Changes to a minibinder against an EPS-associated MarR-family regulator

The target is the EPS-associated transcriptional regulator, MarR family, from Bacteria.

Target sequence: MGNIKSRDDRYDSEFRVLRAVGERPDFTQREIARSAGISLGAINYCLKGLIAKGHVKVENFQKSGNKKNYIYVLTPEGLAIRAAMAANFLRRRVAEYESLKAEIEALEQEEAIFHHSRPASERLQSDN

Starting binder, the first template: MSRRERRERRRREAREYVKRAIRSLREYADKDDPVIELFIRILERGLRDETAEEAIRFLQAAFA

Predicted starting complex, target first:
Amino acid sequence: MGNIKSRDDRYDSEFRVLRAVGERPDFTQREIARSAGISLGAINYCLKGLIAKGHVKVENFQKSGNKKNYIYVLTPEGLAIRAAMAANFLRRRVAEYESLKAEIEALEQEEAIFHHSRPASERLQSDN
Amino acid sequence: MSRRERRERRRREAREYVKRAIRSLREYADKDDPVIELFIRILERGLRDETAEEAIRFLQAAFA
Repeated sequence: MGNIKSRDDRYDSEFRVLRAVGERPDFTQREIARSAGISLGAINYCLKGLIAKGHVKVENFQKSGNKKNYIYVLTPEGLAIRAAMAANFLRRRVAEYESLKAEIEALEQEEAIFHHSRPASERLQSDN
Repeated sequence: MSRRERRERRRREAREYVKRAIRSLREYADKDDPVIELFIRILERGLRDETAEEAIRFLQAAFA
């Protein structure tokens, strides 16, 4: 059974991790967790999921002289899904803001009409 | 591997990365999203102008 709140939280976490991986190519798992604002226990699970989906991959990073340094990089698919998630999220937030703003304005106009007790129509366009 | 061969491999890999990214953007994103269309145009310009690595870095930094 899917948990609606858990699903929304996971998408937010996955998006923050995708952003953190793209922030610096040399981030360690610990650094990604810190940047994404999630626990070290959760980061491993999240990264495994993103790798399984093909959005993140592990590469050997050997320029530091440590042959076992591993880094996490965005695949082309990961970059695309991150961009789509960010664009979709931003569009939804703007639409929600505009809807709330319109609701507040309508309530303010209704309040003003009530207090003025005006006769029909001629003073204000508040009959919308 | 020579310096020229390493540069050619990086360019080839960047071009393939960009082609896959464009395909994924068209598959996962809403078709008429102007932000996504801008990103696709940036990536396509990278292919045309031989600046795929720069286009990738730009999109990696976007929304970071």

Nobody made or tested any of these binders; the structures are computed, and so is every binding outcome.

1. A21L: a much better binder, according to the prediction. Position 21 is in the binder's helix 1. The template's alanine touched only P76 of the target, while the modelled leucine reached P76, L79 and A80. The binder's Q60 also gained contact with target L79, though I36 lost A83 and F63 lost a backbone hydrogen bond to R19. The likely reason for the gain is size: a larger greasy side chain covers more of a nonpolar patch than a methyl group can. A21L was carried forward, so the template now had L21.

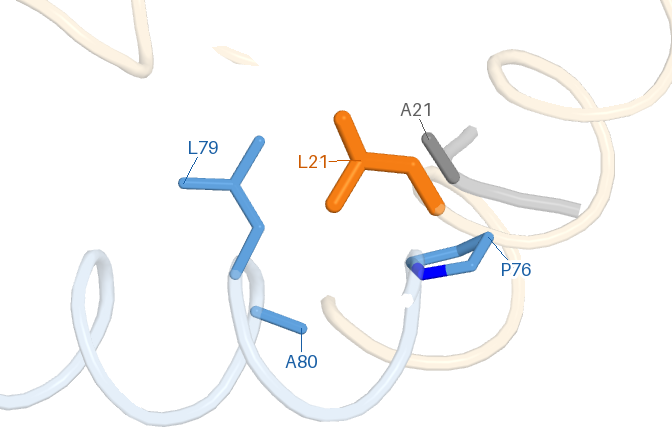
Close-up of A21L, with the old side chain in gray, the new one in orange and target residues P76, L79 and A80 in blue. The close-ups each come from a single predicted structure, whose polar contacts are dashed; the description keeps to bonds found in a majority of the models.

2. The I42V variant was predicted to show binding on par with the template. Residue 42 is in the binder's helix 2, and neither the isoleucine nor the valine had a steady contact with the target. The change removes one carbon from a side chain that stays nonpolar, so with no interface contact to lose, a flat result is unsurprising. I42 stayed.

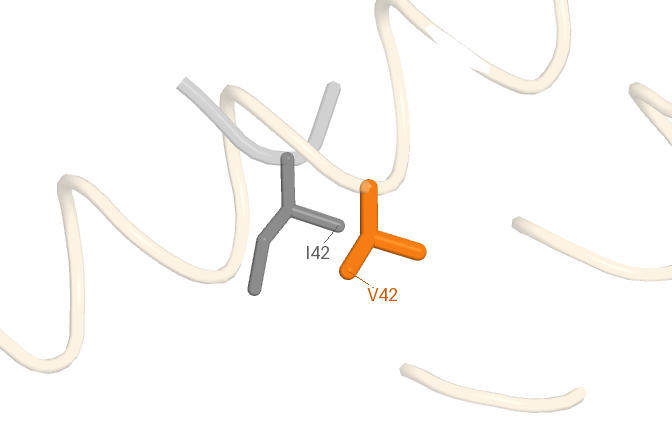
Close-up of I42V, where no target residue is close enough to be drawn.

3. Under I36L, the predicted affinity of this binder did not move. Position 36, also in helix 2, faces the target. Its isoleucine packed against A87, and the leucine packed against both A84 and A87, while the binder's Y28 picked up A84 as well. The extra contacts brought no predicted benefit. Isoleucine and leucine are equal in size and both greasy, which probably makes them interchangeable against these small alanines. The template kept I36.

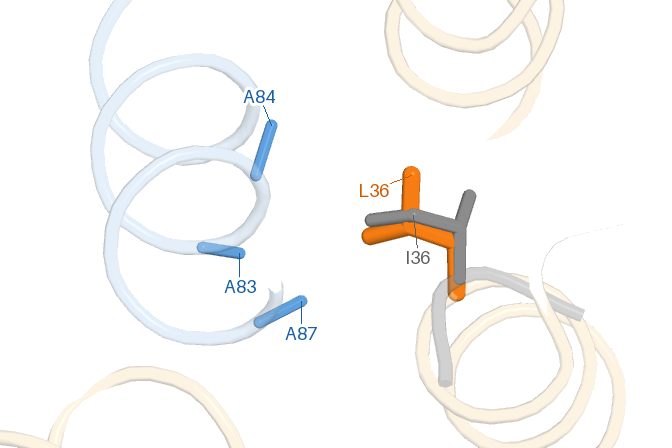
Close-up of I36L, with target residues A83, A84 and A87.

4. L21N: a far worse binder, as predicted. This change went back to the helix 1 position from the first trial. In the template, L21 covered target P76, L79 and A80. With asparagine there, the model gave no reliable placement on the target, so no new contacts can be read. The probable problem is polarity, since asparagine puts an amide where the target offers mostly nonpolar surface. L21 stayed.

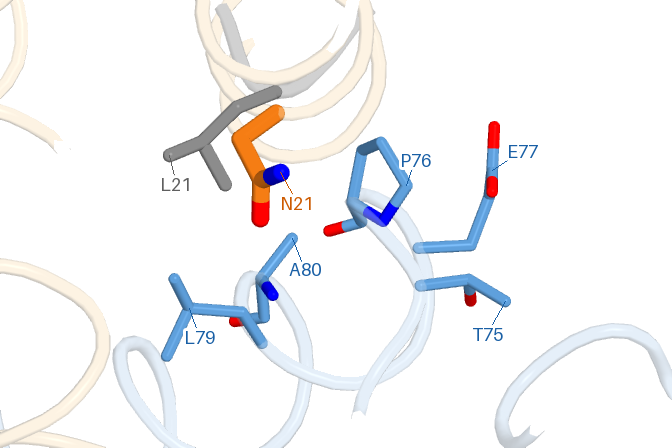
Close-up of L21N, laid onto the earlier design's pose, with target residues T75, P76, E77, L79 and A80.

5. The V35L+A61W variant was expected to bind about as well as the template. V35, in helix 2, packed on target A87 and L90; the leucine kept A87 but lost L90. Residue 61, in helix 3, was only at the fringe of target R82, and the tryptophan was no closer despite its bulk. One plausible reading is that position 35 accepts either nonpolar side chain, but the pair was tested together, so small opposing effects could be hidden. Neither change was kept.

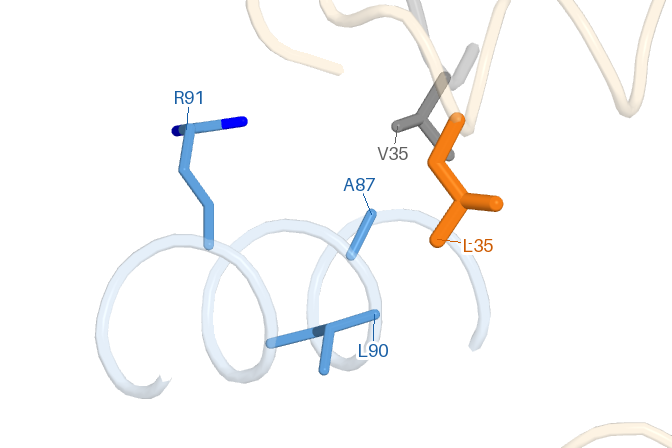
Close-up of V35L, with target residues A87, L90 and R91.

6. Under V18A, the computed affinity of this binder stayed where it was. V18 is in helix 1, next to the important-looking Y17, but it had no steady contact with the target, and neither did the alanine. The change trims a nonpolar side chain that was not part of the interface, which probably explains why little happened. V18 remained in the template.

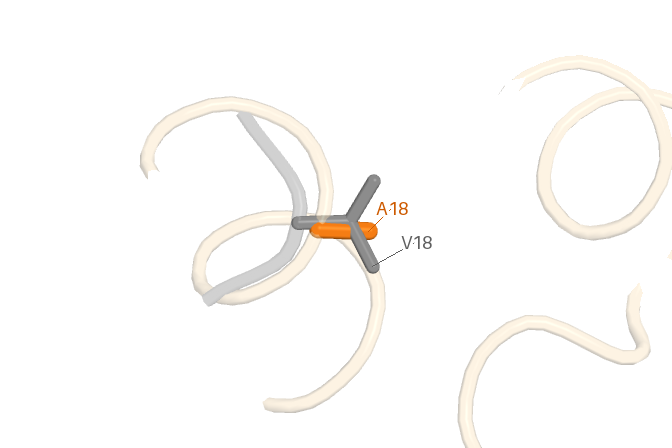
Close-up of V18A, where no target residue is close enough to be drawn.

7. F39Y: no real change in predicted binding. F39, in helix 2, packed on A83 of the target. Tyrosine is the same aromatic ring with a hydroxyl added, yet in the model it held no steady target contact. Losing that contact without a predicted penalty suggests that F39 contributed little there. The contacts do not say what made up for it, if anything did. F39 was retained.

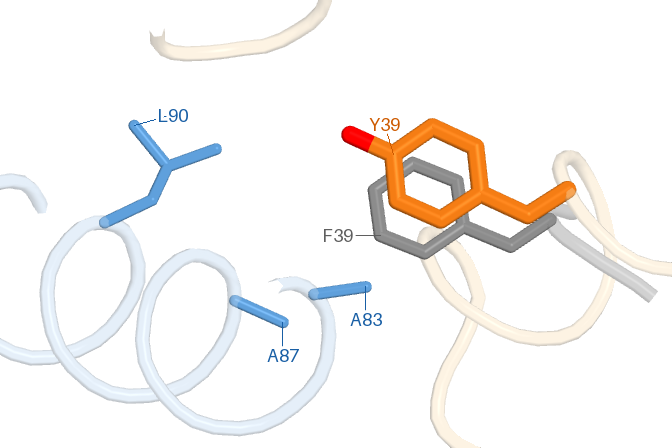
Close-up of F39Y, with target residues A83, A87 and L90.

8. The Y17R+D33Y variant was predicted to bind far more weakly than the template. Y17, in helix 1, used its side chain to hydrogen-bond to the backbone of target L74 and T75, and it packed on T75, P76 and L79. D33, in the loop after helix 1, formed a salt bridge with target R91. The variant had no dependable modelled pose, so its contacts are unknown. The changes remove an aromatic anchor and a negative charge facing an arginine, and either loss could hurt; the trial cannot separate them. Y17 and D33 stayed.

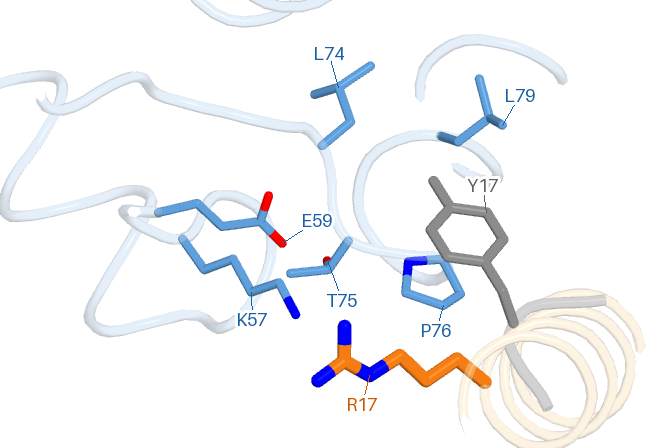
Close-up of Y17R, laid onto the earlier design's pose, with target residues K57, E59, L74, T75, P76 and L79.

9. Under R20K+V35F, the affinity of this binder was predicted to hold steady. R20, in helix 1, packed on target P76 and formed a salt bridge with E77. The lysine kept P76, but the salt bridge was no longer seen. At position 35, phenylalanine kept A87 and L90 and added R91 and V94, and the binder's D33 also packed on R91. Lysine still carries a positive charge near E77, which may have limited any loss, although the wider contact from F35 could have offset one too. The template was unchanged.

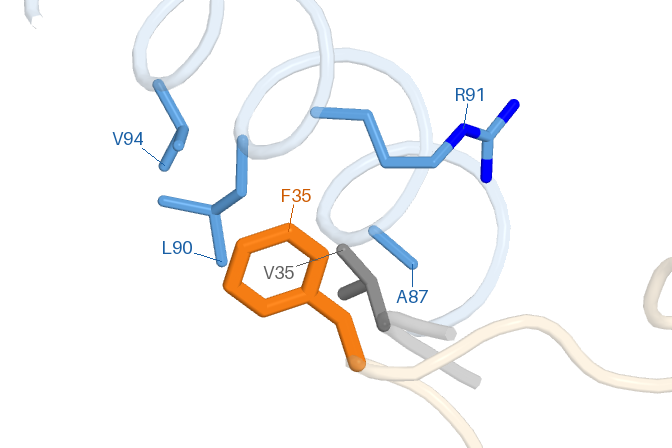
Close-up of V35F, with target residues A87, L90, R91 and V94.

10. V35I+Q60N: a better binder, by prediction. Isoleucine at 35 touched the same target residues as valine had, A87 and L90. The contacts changed more at position 60, in helix 3. Q60 had packed on L79 and made a backbone hydrogen bond to R82. N60 kept that bond, and its side chain added hydrogen bonds to R82 and to the backbone of G22, while packing on G22 instead of L79. The new polar contacts are the likelier source of the gain, but the two changes were not tested apart. Both were carried forward, giving a template with L21, I35 and N60.

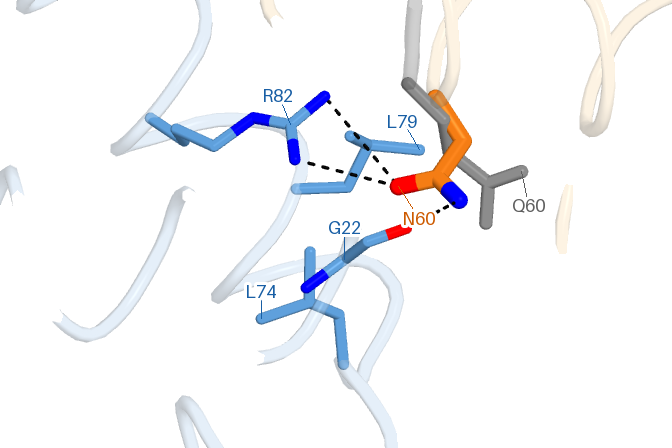
Close-up of Q60N, with target residues G22, L74, L79 and R82.

11. The I35V+L59F variant was predicted to show weaker binding than the template. The valine at 35 lost its steady hold on target A87 and L90. L59, in helix 3, had packed on L79 and made a backbone hydrogen bond to R82; the phenylalanine packed on L79 and A83 but lost that bond. Around them, Y17 gained L79, F63 gained a backbone hydrogen bond to R82, and F39 lost A83. The larger ring at 59 may have forced neighbors to shift, but the smaller side chain at 35 could equally be to blame. I35 and L59 stayed.

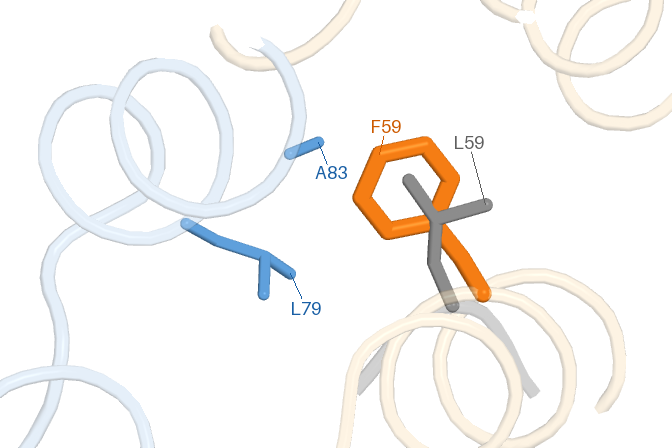
Close-up of L59F, with target residues L79 and A83.

12. Under A29V+D33W, the predicted affinity of this binder moved downward. A29, in the loop after helix 1, was only marginally near target A84, and the valine made no steady contact. D33 had its salt bridge with R91; the tryptophan packed on L90 and R91 instead. Y28 gained A84 but lost E77, and I35 lost L90. Swapping a negative charge for a bulky neutral ring beside an arginine is a reasonable suspect, though A29V came along with it. Both original residues were kept.

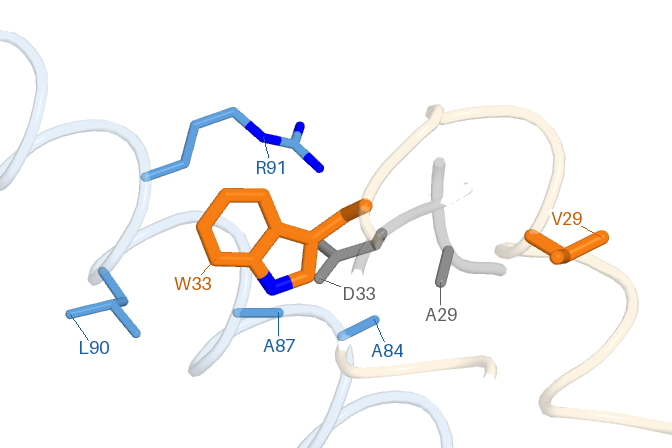
Close-up of D33W and A29V, with target residues A84, A87, L90 and R91.

13. R20L+L21F: a far worse binder in the prediction. These neighbors in helix 1 do different jobs in the template: R20 packed on target P76 and paired with E77, while L21 covered P76, L79 and A80. No trustworthy pose came out for the variant, so its contacts cannot be compared. Leucine at 20 cannot pair with the acidic E77, and phenylalanine at 21 is larger than the leucine it replaced. Either could be the cause, and the template kept R20 and L21.

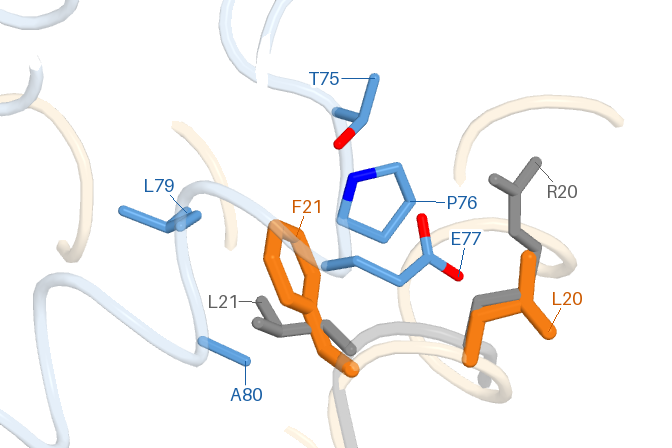
Close-up of L21F and R20L, laid onto the earlier design's pose, with target residues T75, P76, E77, L79 and A80.

14. The Y28V+D33N variant was predicted to bind on par with the template. Y28, near the end of helix 1, packed on target E77, A80 and I81, and the smaller valine kept A80 and I81. N33 lost the salt bridge with R91 but still packed on that residue and hydrogen-bonded to N88. Asparagine is neutral but polar, so its new hydrogen bond may have compensated for the missing charge. As a pair, the changes cost nothing noticeable, and neither was adopted.

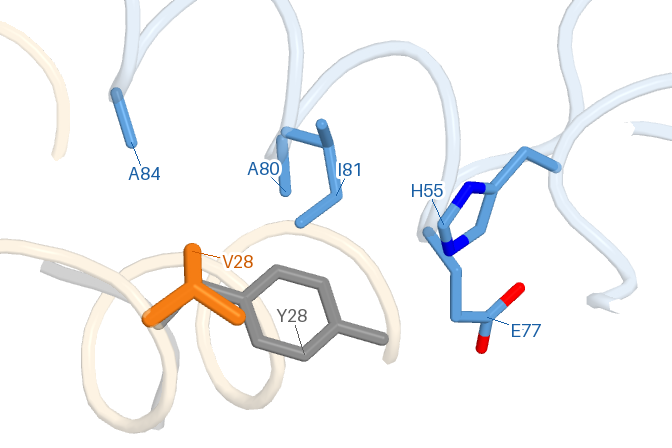
Close-up of Y28V, with target residues H55, E77, A80, I81 and A84.

15. Under I56K+L59K, the affinity of this binder was predicted to fall sharply. Both positions are in helix 3. I56 sat at the edge of target L79, while L59 packed on L79 and made a backbone hydrogen bond to R82. The variant had no pose worth trusting, so the new contacts are unknown. The likely trouble is charge: two lysines replace two greasy side chains near a leucine, and the target's R82 is positive as well. Which lysine did more harm is unresolved. I56 and L59 stayed.

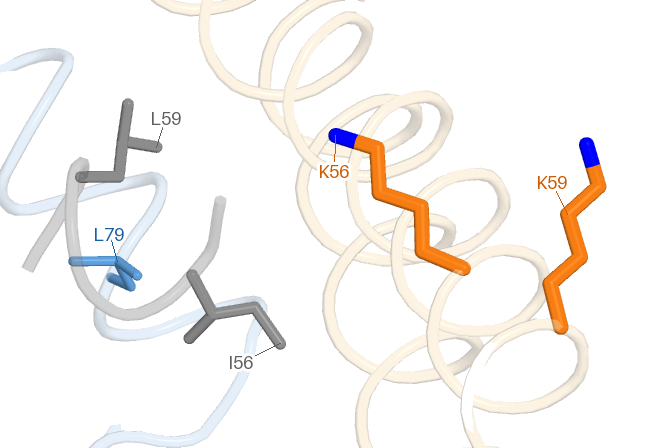
Close-up of L59K and I56K, laid onto the earlier design's pose, with target residue L79.

16. I56Y+N60T: a far worse binder, on the computed ranking. The tyrosine at 56 did gain packing on target L79. At 60, though, threonine lost the hydrogen bonds to G22 and R82 along with the packing on G22, leaving only marginal proximity to L79 and R82. L59 also lost its backbone hydrogen bond to R82, and Y28 lost A80. Threonine lacks asparagine's amide, which probably explains the missing side-chain bonds, but the bulkier residue at 56 may share the blame. The template kept I56 and N60.

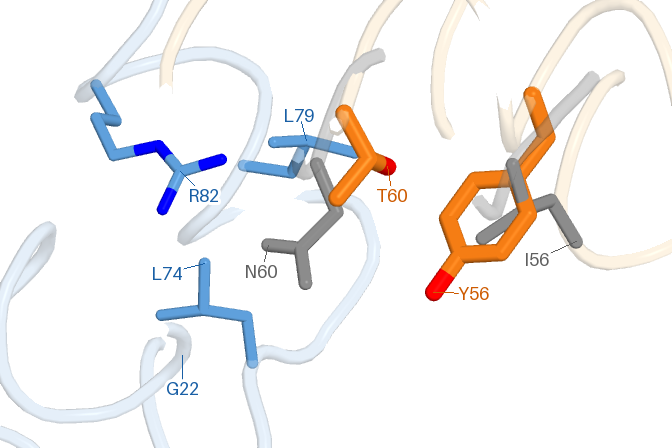
Close-up of N60T and I56Y, with target residues G22, L74, L79 and R82.

17. The R20F+L25I variant was predicted to show much weaker binding than the template. Both positions are in helix 1, where R20 packed on P76 and paired with E77 of the target, and L25 packed on A80. The modelled pose was too uncertain to compare contacts. Phenylalanine has no charge to offer E77, which is a plausible reason for the drop. L25I is a milder swap on paper, but it was not tested alone. R20 and L25 were retained.

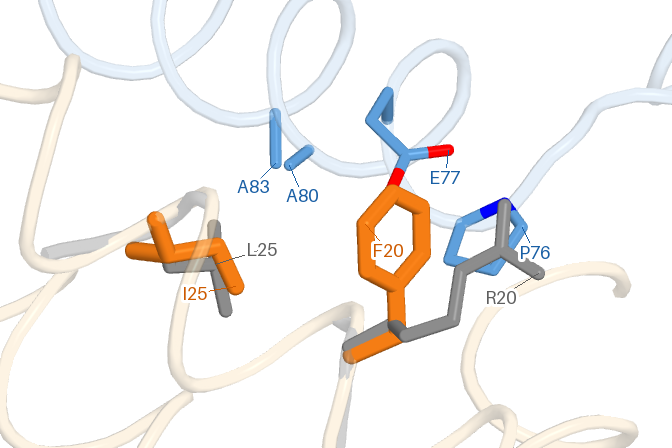
Close-up of R20F and L25I, laid onto the earlier design's pose, with target residues P76, E77, A80 and A83.

18. Under S24A, the affinity of this binder was not predicted to move. S24, in helix 1, packed on target E77, and the alanine did the same. The two side chains are close in size, and the serine hydroxyl had no recorded hydrogen bond to the target, so there was probably little to lose. S24 stayed.

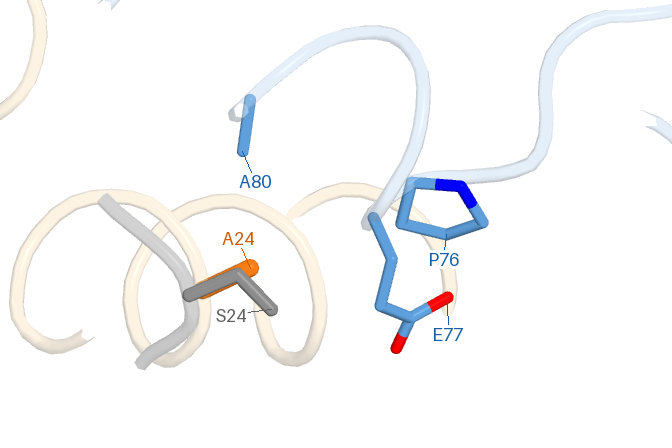
Close-up of S24A, with target residues P76, E77 and A80.

19. I35L+L59I: a better binder, again as a prediction. Leucine at 35 kept target A87 but let go of L90. Isoleucine at 59 still packed on L79, without the backbone hydrogen bond to R82, and N60 added packing on L79 to its existing contacts. On paper, that is a mixed exchange, and the contacts do not clearly explain the gain. Both changes keep the side chains nonpolar and the same size, so subtle differences in fit are possible. Both were carried forward.

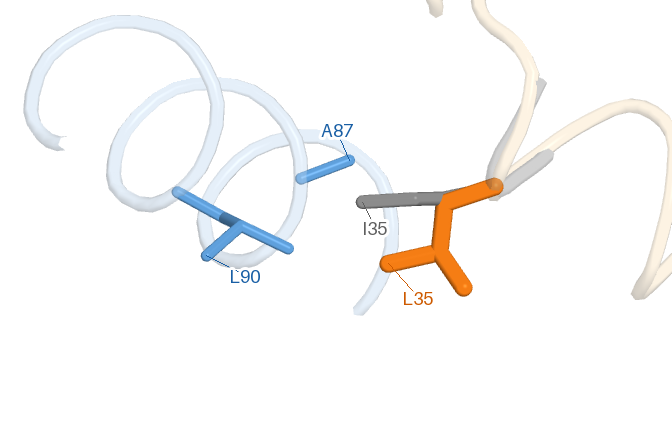
Close-up of I35L, with target residues A87 and L90.

That last variant was the best design overall, predicted to bind far better than the starting binder. It differs from the start by A21L, V35L, L59I and Q60N.

Final binder: MSRRERRERRRREAREYVKRLIRSLREYADKDDPLIELFIRILERGLRDETAEEAIRFINAAFA

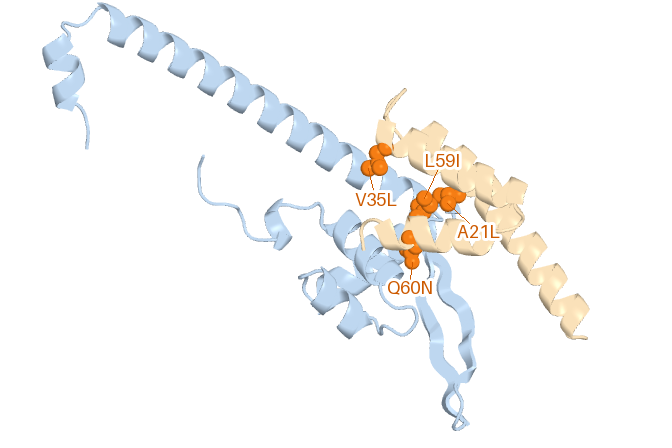
The whole final complex, with the target in pale blue, the binder in pale orange and the side chains that differ from the start as orange spheres.

What does this target want from a binder? The predictions favor a greasy helix 1 residue at position 21, sized to cover target P76, L79 and A80. Leucine did this well, alanine was too small and asparagine failed; phenylalanine also failed, but only alongside R20L. Next to it, position 20 seems to want a positive charge facing E77: lysine was tolerated in a pair, while both pairs with a nonpolar residue there fell sharply. Y17 looks worth keeping for its aromatic packing and its hydrogen bonds to the L74 and T75 backbone, although its only replacement came with D33Y.

In helix 3, the predictions favor a nonpolar side chain of leucine or isoleucine size at 59, against L79, and asparagine at 60, reaching G22 and R82. Lysines at 56 and 59 together, or threonine at 60 with tyrosine at 56, are best avoided. Near R91, position 33 suits a small acidic or polar residue better than a large aromatic one, again judging from pairs.

Helix 2 is more forgiving. Position 35 took several nonpolar residues against A87, and the one drop, with valine, coincided with L59F. Single changes at 36 and 39 made little difference, as did those at 18, 24 and 42, so these are reasonable places to adjust other properties of the binder.